# Designing a nanobody against an NTF2 family protein

The target is a nuclear transport factor 2 family protein from Achromobacter.

Target sequence: MSPKDFAAVEAACIRLSVDFANAVDARDYDRVVQLFTPQGAFNTPTHSLHGAAEIGEFLRNRPVELETRHFCTNFQVELGGEGEASGRFYVVCYKGAGETAGRDVPATPAPIVAEYHDKYIEVVDGWWIAERNVHMVFQP

Starting nanobody binder, numbered sequentially: QVQLVESGGGLVQAEGSLRLSCLVSGDISSYAIAGWYRQAPGKQREFVARIFWNGGTKYADSVRGRFTISKDNSKKTLYLQMGSLQPEDTAVYYCRLRDSSSYWGQGTQVTVSS

Here is the predicted structure of the unmutated complex.
């Protein structure tokens, strides 16, 4: 495999995590579930979720007043077999439960730090998340 | 657990045709990728053809234009139509469903005589 081929795969896999984070923070949960394969797994410390219905329901149960910003860093992408890749990266997540009217910017506690361990698969013209495992590193 | 059972293998003369079937105990379109692999004696298992849940197919260069992968969701069956068979196509053929997990059939022998 050429260095250009790896770089294209790496960029595509990183884009999945950037898109996930932006979509979660924008409450675009339909977009989030579309990043996974049909039986894709999203495993948090408290939940084991499979497929669009379970992942979507979990996300839509987030409190309506909750504001989050997920920052993804330190990406490491490794090629696996044909059409397979894995990834590891850190996520720093700030949470605010701001009041509506009367406050300009909500307060936030110290952030959560997690490490995401992903498996990706290539399908037709793109890459999808087949498995995402969330491991907590630090929390307030 | 999904189960996969291949059938349709056998002995065929060079330039002949054969159709393999893979009966699946679940919905094939529930998996990101369905496909066929083969393993000749003394060689590593290699990709042959795959079909994706959102459409599209891909073939190994060695079989492109000679083999066609298809599926029939109502019959829960994945097919591999093999034409213009050559002795080099002799192998055990396996079907596979892949998503977060991977599932394999037991394999079916295809032998192409000259």
């Amino acid at each position: 495999m050429s260095p250009k081929d790896f770089a294209a795969v790496e960029a595509a896999c990183i884009r999945l995590s950037v898109d996930f984070a932006n979509a979660v923070d924008a409450r675009d949960y339909d977009r989030v579930v579309q990043l996974f394969t049909p039986q894709g797994a999203f495993n948090t410390p408290t939940h084991s979720l499979h497929g669009a219905a379970e992942i979507g329901e979990f996300l839509r149960n987030r409190p309506v007043e909750l504001e989050t910003r997920h920052f993804c860093t330190n990406f490491q992408v490794e090629l696996g077999g044909e059409g397979e890749a894995s990834g590891r990266f850190y996520v720093v997540c700030y949470k605010g439960a701001g009041e509506t009217a009367g406050r300009d910017v909500p307060a936030t506690p110290a952030p959560i730090v997690a490490e995401y361990h992903d498996k990706y698969i290539e399908v037709v013209d793109g890459w999808w998340i087949a498995e995402r495992n969330v491991h907590m590193v630090f929390q307030p | 657990q999904v189960q996969l059972v291949e059938s349709g293998g056998g002995l065929v003369q060079a330039e002949g045709s054969l159709r393999l079937s893979c009966l699946v105990s679940g919905d094939i379109s529930s998996y990101a990728i369905a496909g066929w692999y083969r393993q000749a004696p003394g060689k590593q298992r290699e990709f042959v053809a795959r079909i994706f849940w959102n459409g599209g197919t891909k073939y190994a260069d060695s079989v492109r234009g000679r083999f066609t992968i298809s599926k029939d969701n109502s019959k829960k069956t994945l097919y591999l139509q093999m034409g213009s068979l050559q002795p080099e196509d002799t192998a055990v053929y396996y079907c596979r469903l892949r998503d977060s997990s991977s599932y394999w059939g037991q394999g079916t022998q295809v032998t192409v005589s000259s």

Every structure and effect described here comes from computer prediction, and none has been measured.

## A to M at position 32

Problem: The binder's A32, in CDR1, rests against target T37. What is your call on mutating it to M: keep, cut or indifferent?

Solution: Cut; predicted binding worsens sharply, and the mutant has no reliable docked position. Methionine probably needs more room than this spot offers.

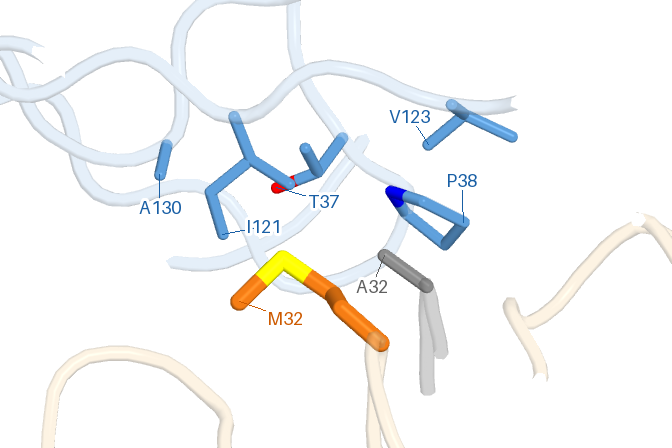
A to M at position 32 near target T37 and I121, with the old side chain gray, the new one orange and target residues blue. Dashes in these pictures mark polar contacts in a single prediction; the text counts only contacts that most of the models share.

## S to T at position 30 and I to V at position 33

Problem: In CDR1, S30 hydrogen-bonds through its backbone to target Q39, and I33 leans on target V123. With T and V in their places, is the mutant expected to keep, gain or lose binding?

Solution: It is likely to gain binding, and both mutations carry forward. T30 keeps the backbone bond and adds a side-chain hydrogen bond and packing with Q39, while V33 only grazes target I121, E122 and V123. Binder R50 also gains a hydrogen bond to the backbone of target E82. The fuller grip on Q39 may help, but neither mutation is tested alone.

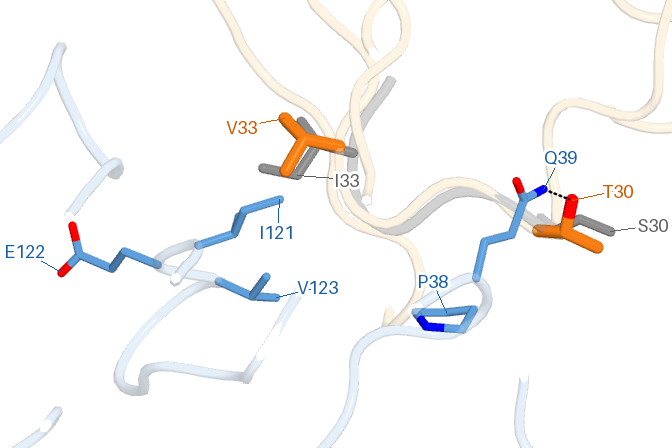
S to T at position 30 and I to V at position 33, with target Q39, I121, E122 and V123.

## D to E at position 99

Problem: D99, in CDR3, hydrogen-bonds to target T37 and the backbone of Q39 and G40, and lies against Q39. Would E here bind more weakly or more strongly than the best design so far?

Solution: Much more weakly, the prediction says, with no trustworthy complex. The charge is unchanged, so the extra carbon probably pushes the carboxylate out of register with the target loop.

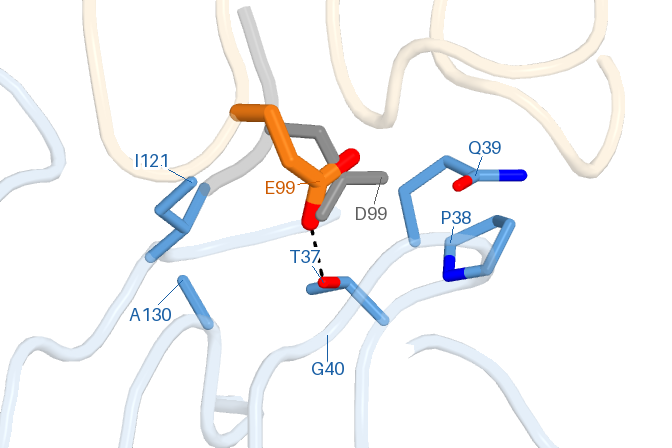
D to E at position 99, beside target T37, Q39 and G40.

## A to P at position 32

Problem: A32 in CDR1 contacts target T37. How does predicted affinity change when it becomes P?

Solution: Predicted affinity falls steeply, and the binder's placement becomes uncertain. Proline restricts the backbone and may distort CDR1. Taken with methionine, this suggests the spot suits a small residue with an ordinary backbone.

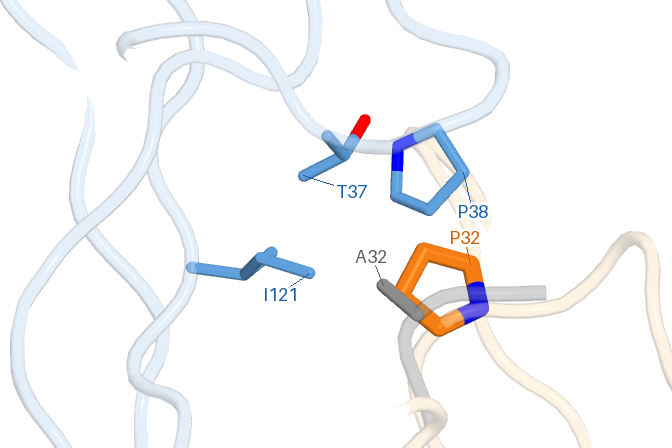
A to P at position 32, near target T37, P38 and I121.

## Y to G at position 31 and F to H at position 52

Problem: Y31 in CDR1 lies against target Q39, and F52 in CDR2 covers target V123 and V124. Does a mutant with G31 and H52 improve predicted binding?

Solution: No, it is a large predicted regression, without a dependable binding arrangement. Glycine removes one ring, and histidine puts a more polar ring against the valines. Either could be responsible.

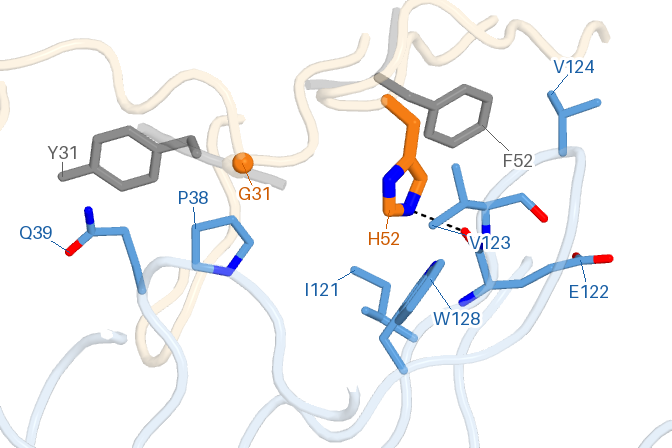
Y to G at position 31 and F to H at position 52, with target Q39, V123 and V124.

## D to Y at position 99

Problem: D99 in CDR3 hydrogen-bonds to the target loop at T37, Q39 and G40. Keep, cut or indifferent on mutating it to Y?

Solution: Cut; modelled binding is far worse, and no convincing complex forms. Tyrosine is bulky and lacks the carboxylate. Since glutamate also fares badly, the loop seems to need both the chemistry and the short reach of aspartate.

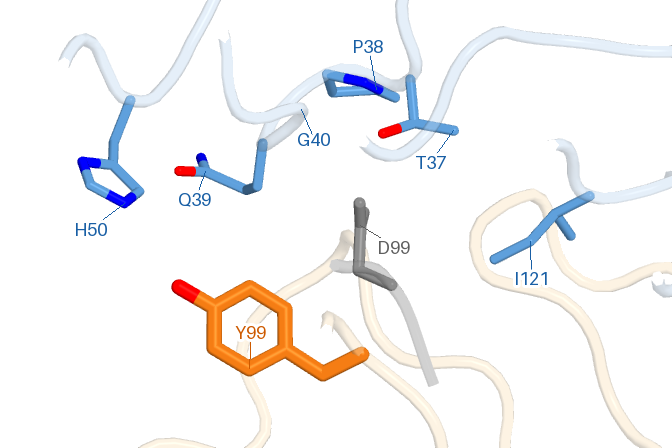
D to Y at position 99, with target T37, Q39, G40 and H50.

## T to V at position 30

Problem: T30 in CDR1 packs against target Q39 and hydrogen-bonds to it through backbone and side chain. Should we expect V here to keep, gain or lose binding?

Solution: It is predicted to lose a great deal, and its docking is unreliable. Valine has nearly the shape of threonine but a methyl in place of the hydroxyl, which points to the side-chain hydrogen bond as important.

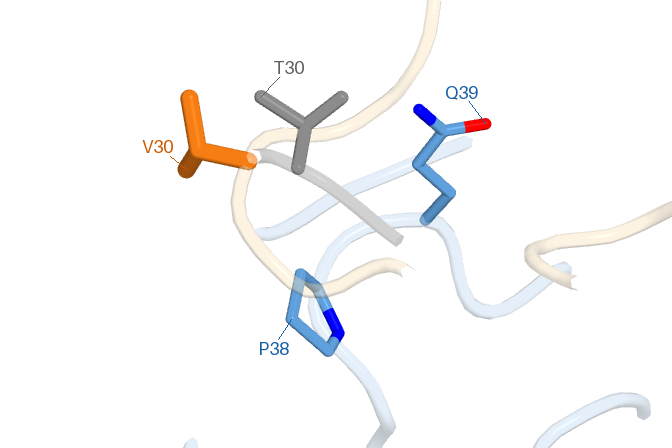
T to V at position 30 near target P38 and Q39, with the mutant overlaid on the earlier design's pose.

## R to S at position 50

Problem: The binder's R50, in CDR2, forms a salt bridge with target E82, packs against it and hydrogen-bonds to its backbone. Would S bind more weakly or more strongly than the best design so far?

Solution: More strongly, according to the prediction, and the mutation carries forward. S50 makes no lasting contact with the target, so the contacts do not explain the gain. Perhaps burying and immobilizing the long arginine costs more than its interactions return.

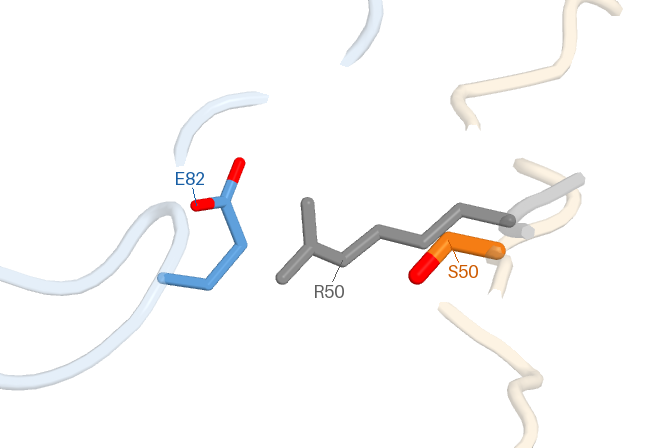
R to S at position 50, beside target E82.

## R to E at position 96

Problem: R96 in CDR3 forms a salt bridge with target E84. What happens to predicted affinity when it becomes E?

Solution: Predicted affinity falls, and E96 has no persistent target contact. Losing the partner for E84 is the likely cause, and the new negative charge may also repel it.

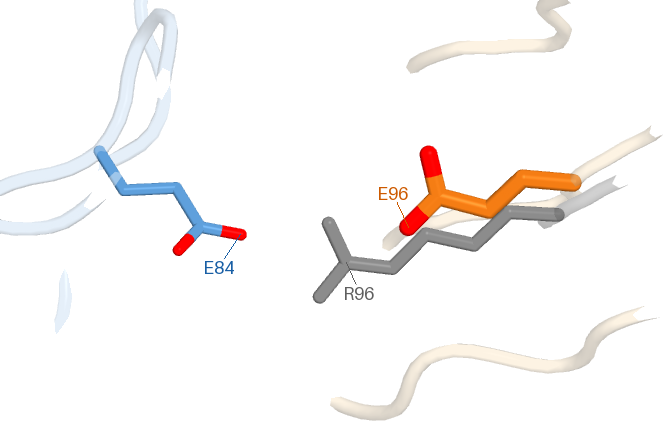
R to E at position 96, opposite target E84.

## R to P at position 98

Problem: R98 in CDR3 packs against target E84 and forms a salt bridge with it. Is P here a predicted improvement in binding?

Solution: No, it is a severe predicted regression, with no well-defined complex. Besides removing the long side chain, proline may bend CDR3 and displace the neighboring D99.

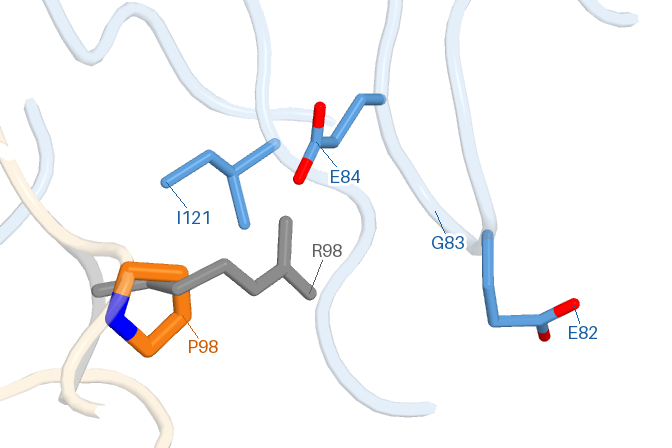
R to P at position 98 near target E82, E84 and I121, with the mutant overlaid on the earlier design's pose.

## Y to F at position 31

Problem: The ring of Y31 in CDR1 rests on target Q39. What is your call on F: keep, cut or indifferent?

Solution: Indifferent; predicted binding is about flat, and the design retains Y31. F31 packs against Q39 too, suggesting that the hydroxyl contributes little.

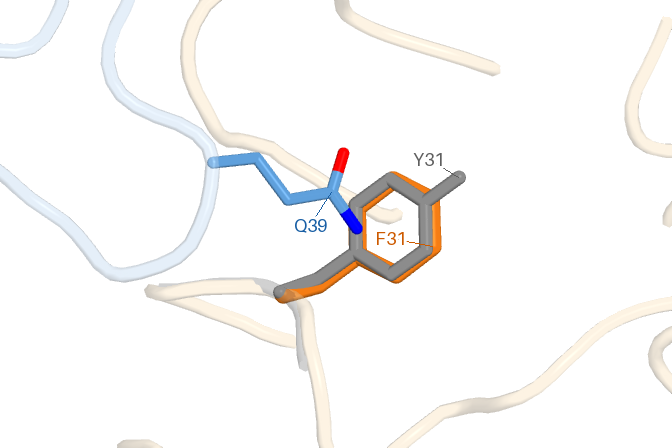
Y to F at position 31, against target Q39.

## T to H at position 30

Problem: T30 in CDR1 holds target Q39 through packing and through backbone and side-chain hydrogen bonds. Is H expected to keep, gain or lose binding?

Solution: It is likely to lose binding, so T30 stays. H30 preserves the backbone bond and packing but lacks the side-chain bond, and binder R98 gains a hydrogen bond to the backbone of target E82. As with valine, the missing hydroxyl is a plausible cause.

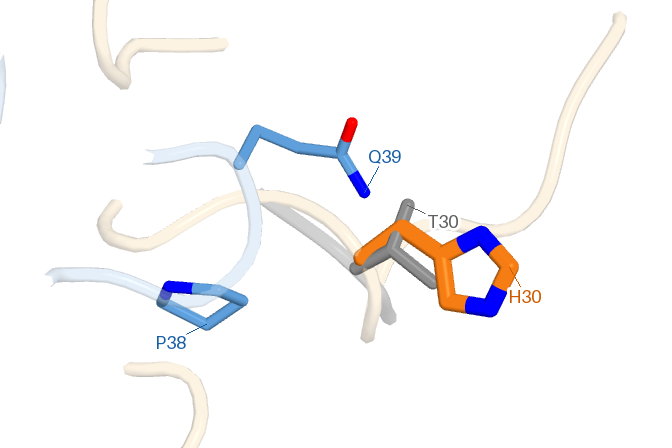
T to H at position 30, beside target P38 and Q39.

## Y to T at position 31

Problem: Y31 in CDR1 sits against target Q39. Would T here bind more weakly or more strongly than the best design so far?

Solution: More weakly, by prediction. T31 hardly reaches Q39, and the neighboring T30 loses its backbone bond and packing there, although binder R98 picks up a hydrogen bond to the backbone of target G83. A ring at 31, whether Y or F, seems to help seat this stretch of CDR1.

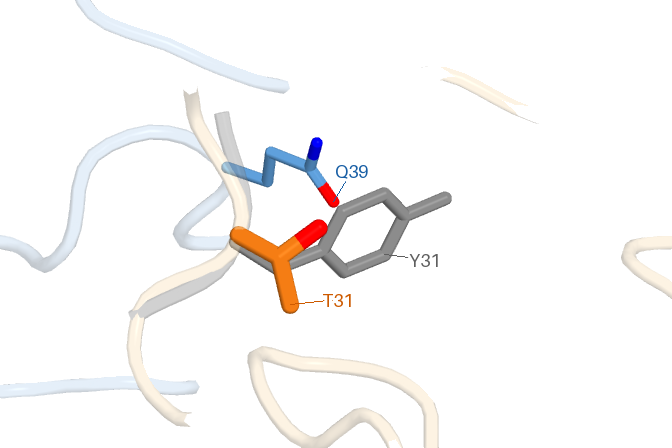
Y to T at position 31, next to target Q39.

## R to L at position 98

Problem: R98 in CDR3 lies along target E84 and pairs with its charge. How does predicted affinity respond to L?

Solution: Predicted affinity rises, and this becomes the best design so far. L98 gives up the salt bridge but packs against both E84 and I121 of the target. Nonpolar contact appears to be worth more here, perhaps because binder R96 still supplies a charge partner for E84.

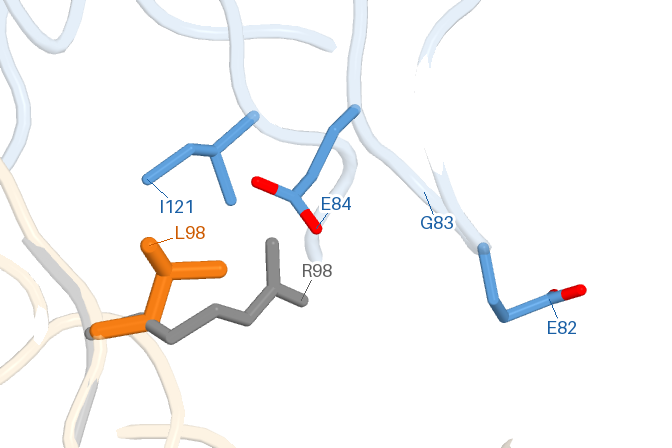
R to L at position 98, with target E82, E84 and I121.

## K to D at position 58 and L to P at position 98

Problem: K58 in CDR2 forms salt bridges with target E82 and E122, while L98 in CDR3 rests on target E84 and I121. Does a mutant with D58 and P98 improve predicted binding?

Solution: No, predicted binding is far worse, and the binder cannot be placed with confidence. D58 would face like charges, but proline at 98 is already damaging alone in an earlier design, so the cost of the charge reversal is unknown.

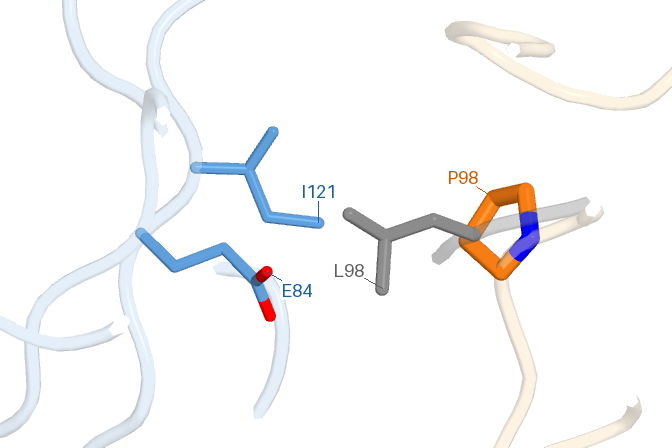
L to P at position 98 near target E84 and I121, with the mutant overlaid on the earlier design's pose.

## T to Q at position 30 and L to T at position 98

Problem: T30 in CDR1 hydrogen-bonds to and packs against target Q39, and L98 in CDR3 contacts target E84 and I121. Keep, cut or indifferent on Q30 together with T98?

Solution: Cut; predicted binding drops sharply. Q30 retains the backbone bond and packing but no side-chain bond, and T98 only brushes E84 and I121. Both losses may contribute, and their shares cannot be separated.

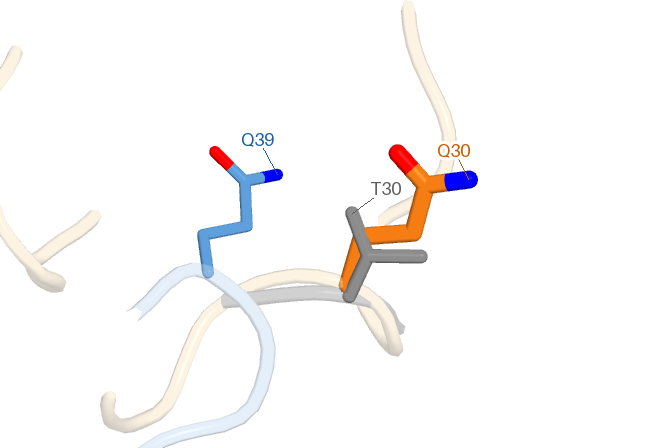
T to Q at position 30, beside target Q39.

## R to F at position 96

Problem: R96 in CDR3 pairs with the charge of target E84. Is F here expected to keep, gain or lose binding?

Solution: It is predicted to lose heavily, so R96 stays. F96 finds no stable target contact, and binder S100 stops packing against target G40. Both replacements at 96 remove the salt bridge, suggesting that it matters, and the bulky ring may also shift CDR3.

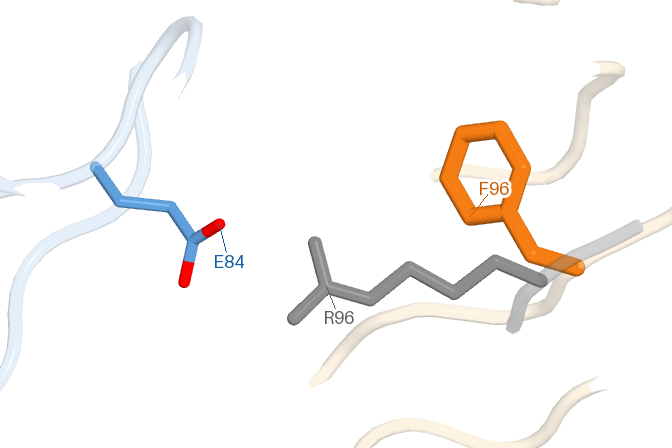
R to F at position 96, opposite target E84.

## The final design and what the target wants

The best design carries S to T at position 30, I to V at position 33, R to S at position 50 and R to L at position 98. Its interface is confidently modelled, and its predicted binding is far better than that of the starting nanobody.

Final sequence: QVQLVESGGGLVQAEGSLRLSCLVSGDISTYAVAGWYRQAPGKQREFVASIFWNGGTKYADSVRGRFTISKDNSKKTLYLQMGSLQPEDTAVYYCRLLDSSSYWGQGTQVTVSS

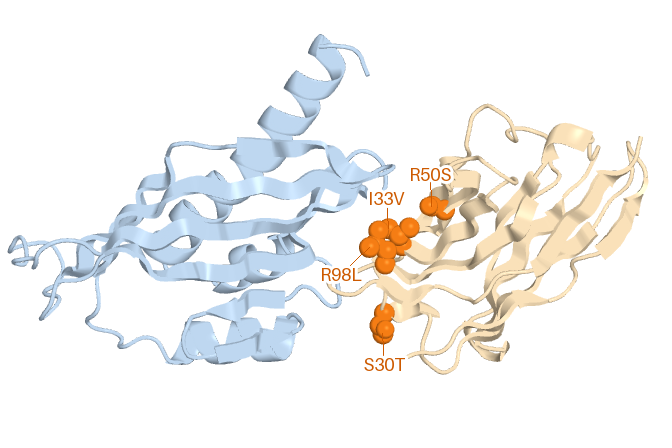
The whole final complex, with the target pale blue, the binder pale orange and side chains that differ from the start as orange spheres.

At the target's T37 to G40 loop, the predictions favor a precise fit: threonine with its hydroxyl at binder position 30, an aromatic ring at 31, a small alanine at 32 and a short aspartate at 99. Binder S100 adds a hydrogen bond to the backbone of Q39.

Around target E84 and I121, they favor a positive arginine at binder position 96 and a nonpolar leucine at 98. At 50, small serine is preferred to arginine, so a salt bridge is not automatically an asset.

The modelled interface also uses binder F52 on target V123 and V124, W53 on target P38, V123 and W128, F47 on target E82, and K58 paired with target E82 and E122. None of these is mutated alone, so their individual importance is less certain.

The predictions argue against proline at binder positions 32 and 98, longer side chains at 32 and 99, losing the hydroxyl at 30 or the ring at 31, and removing the positive charge at 96.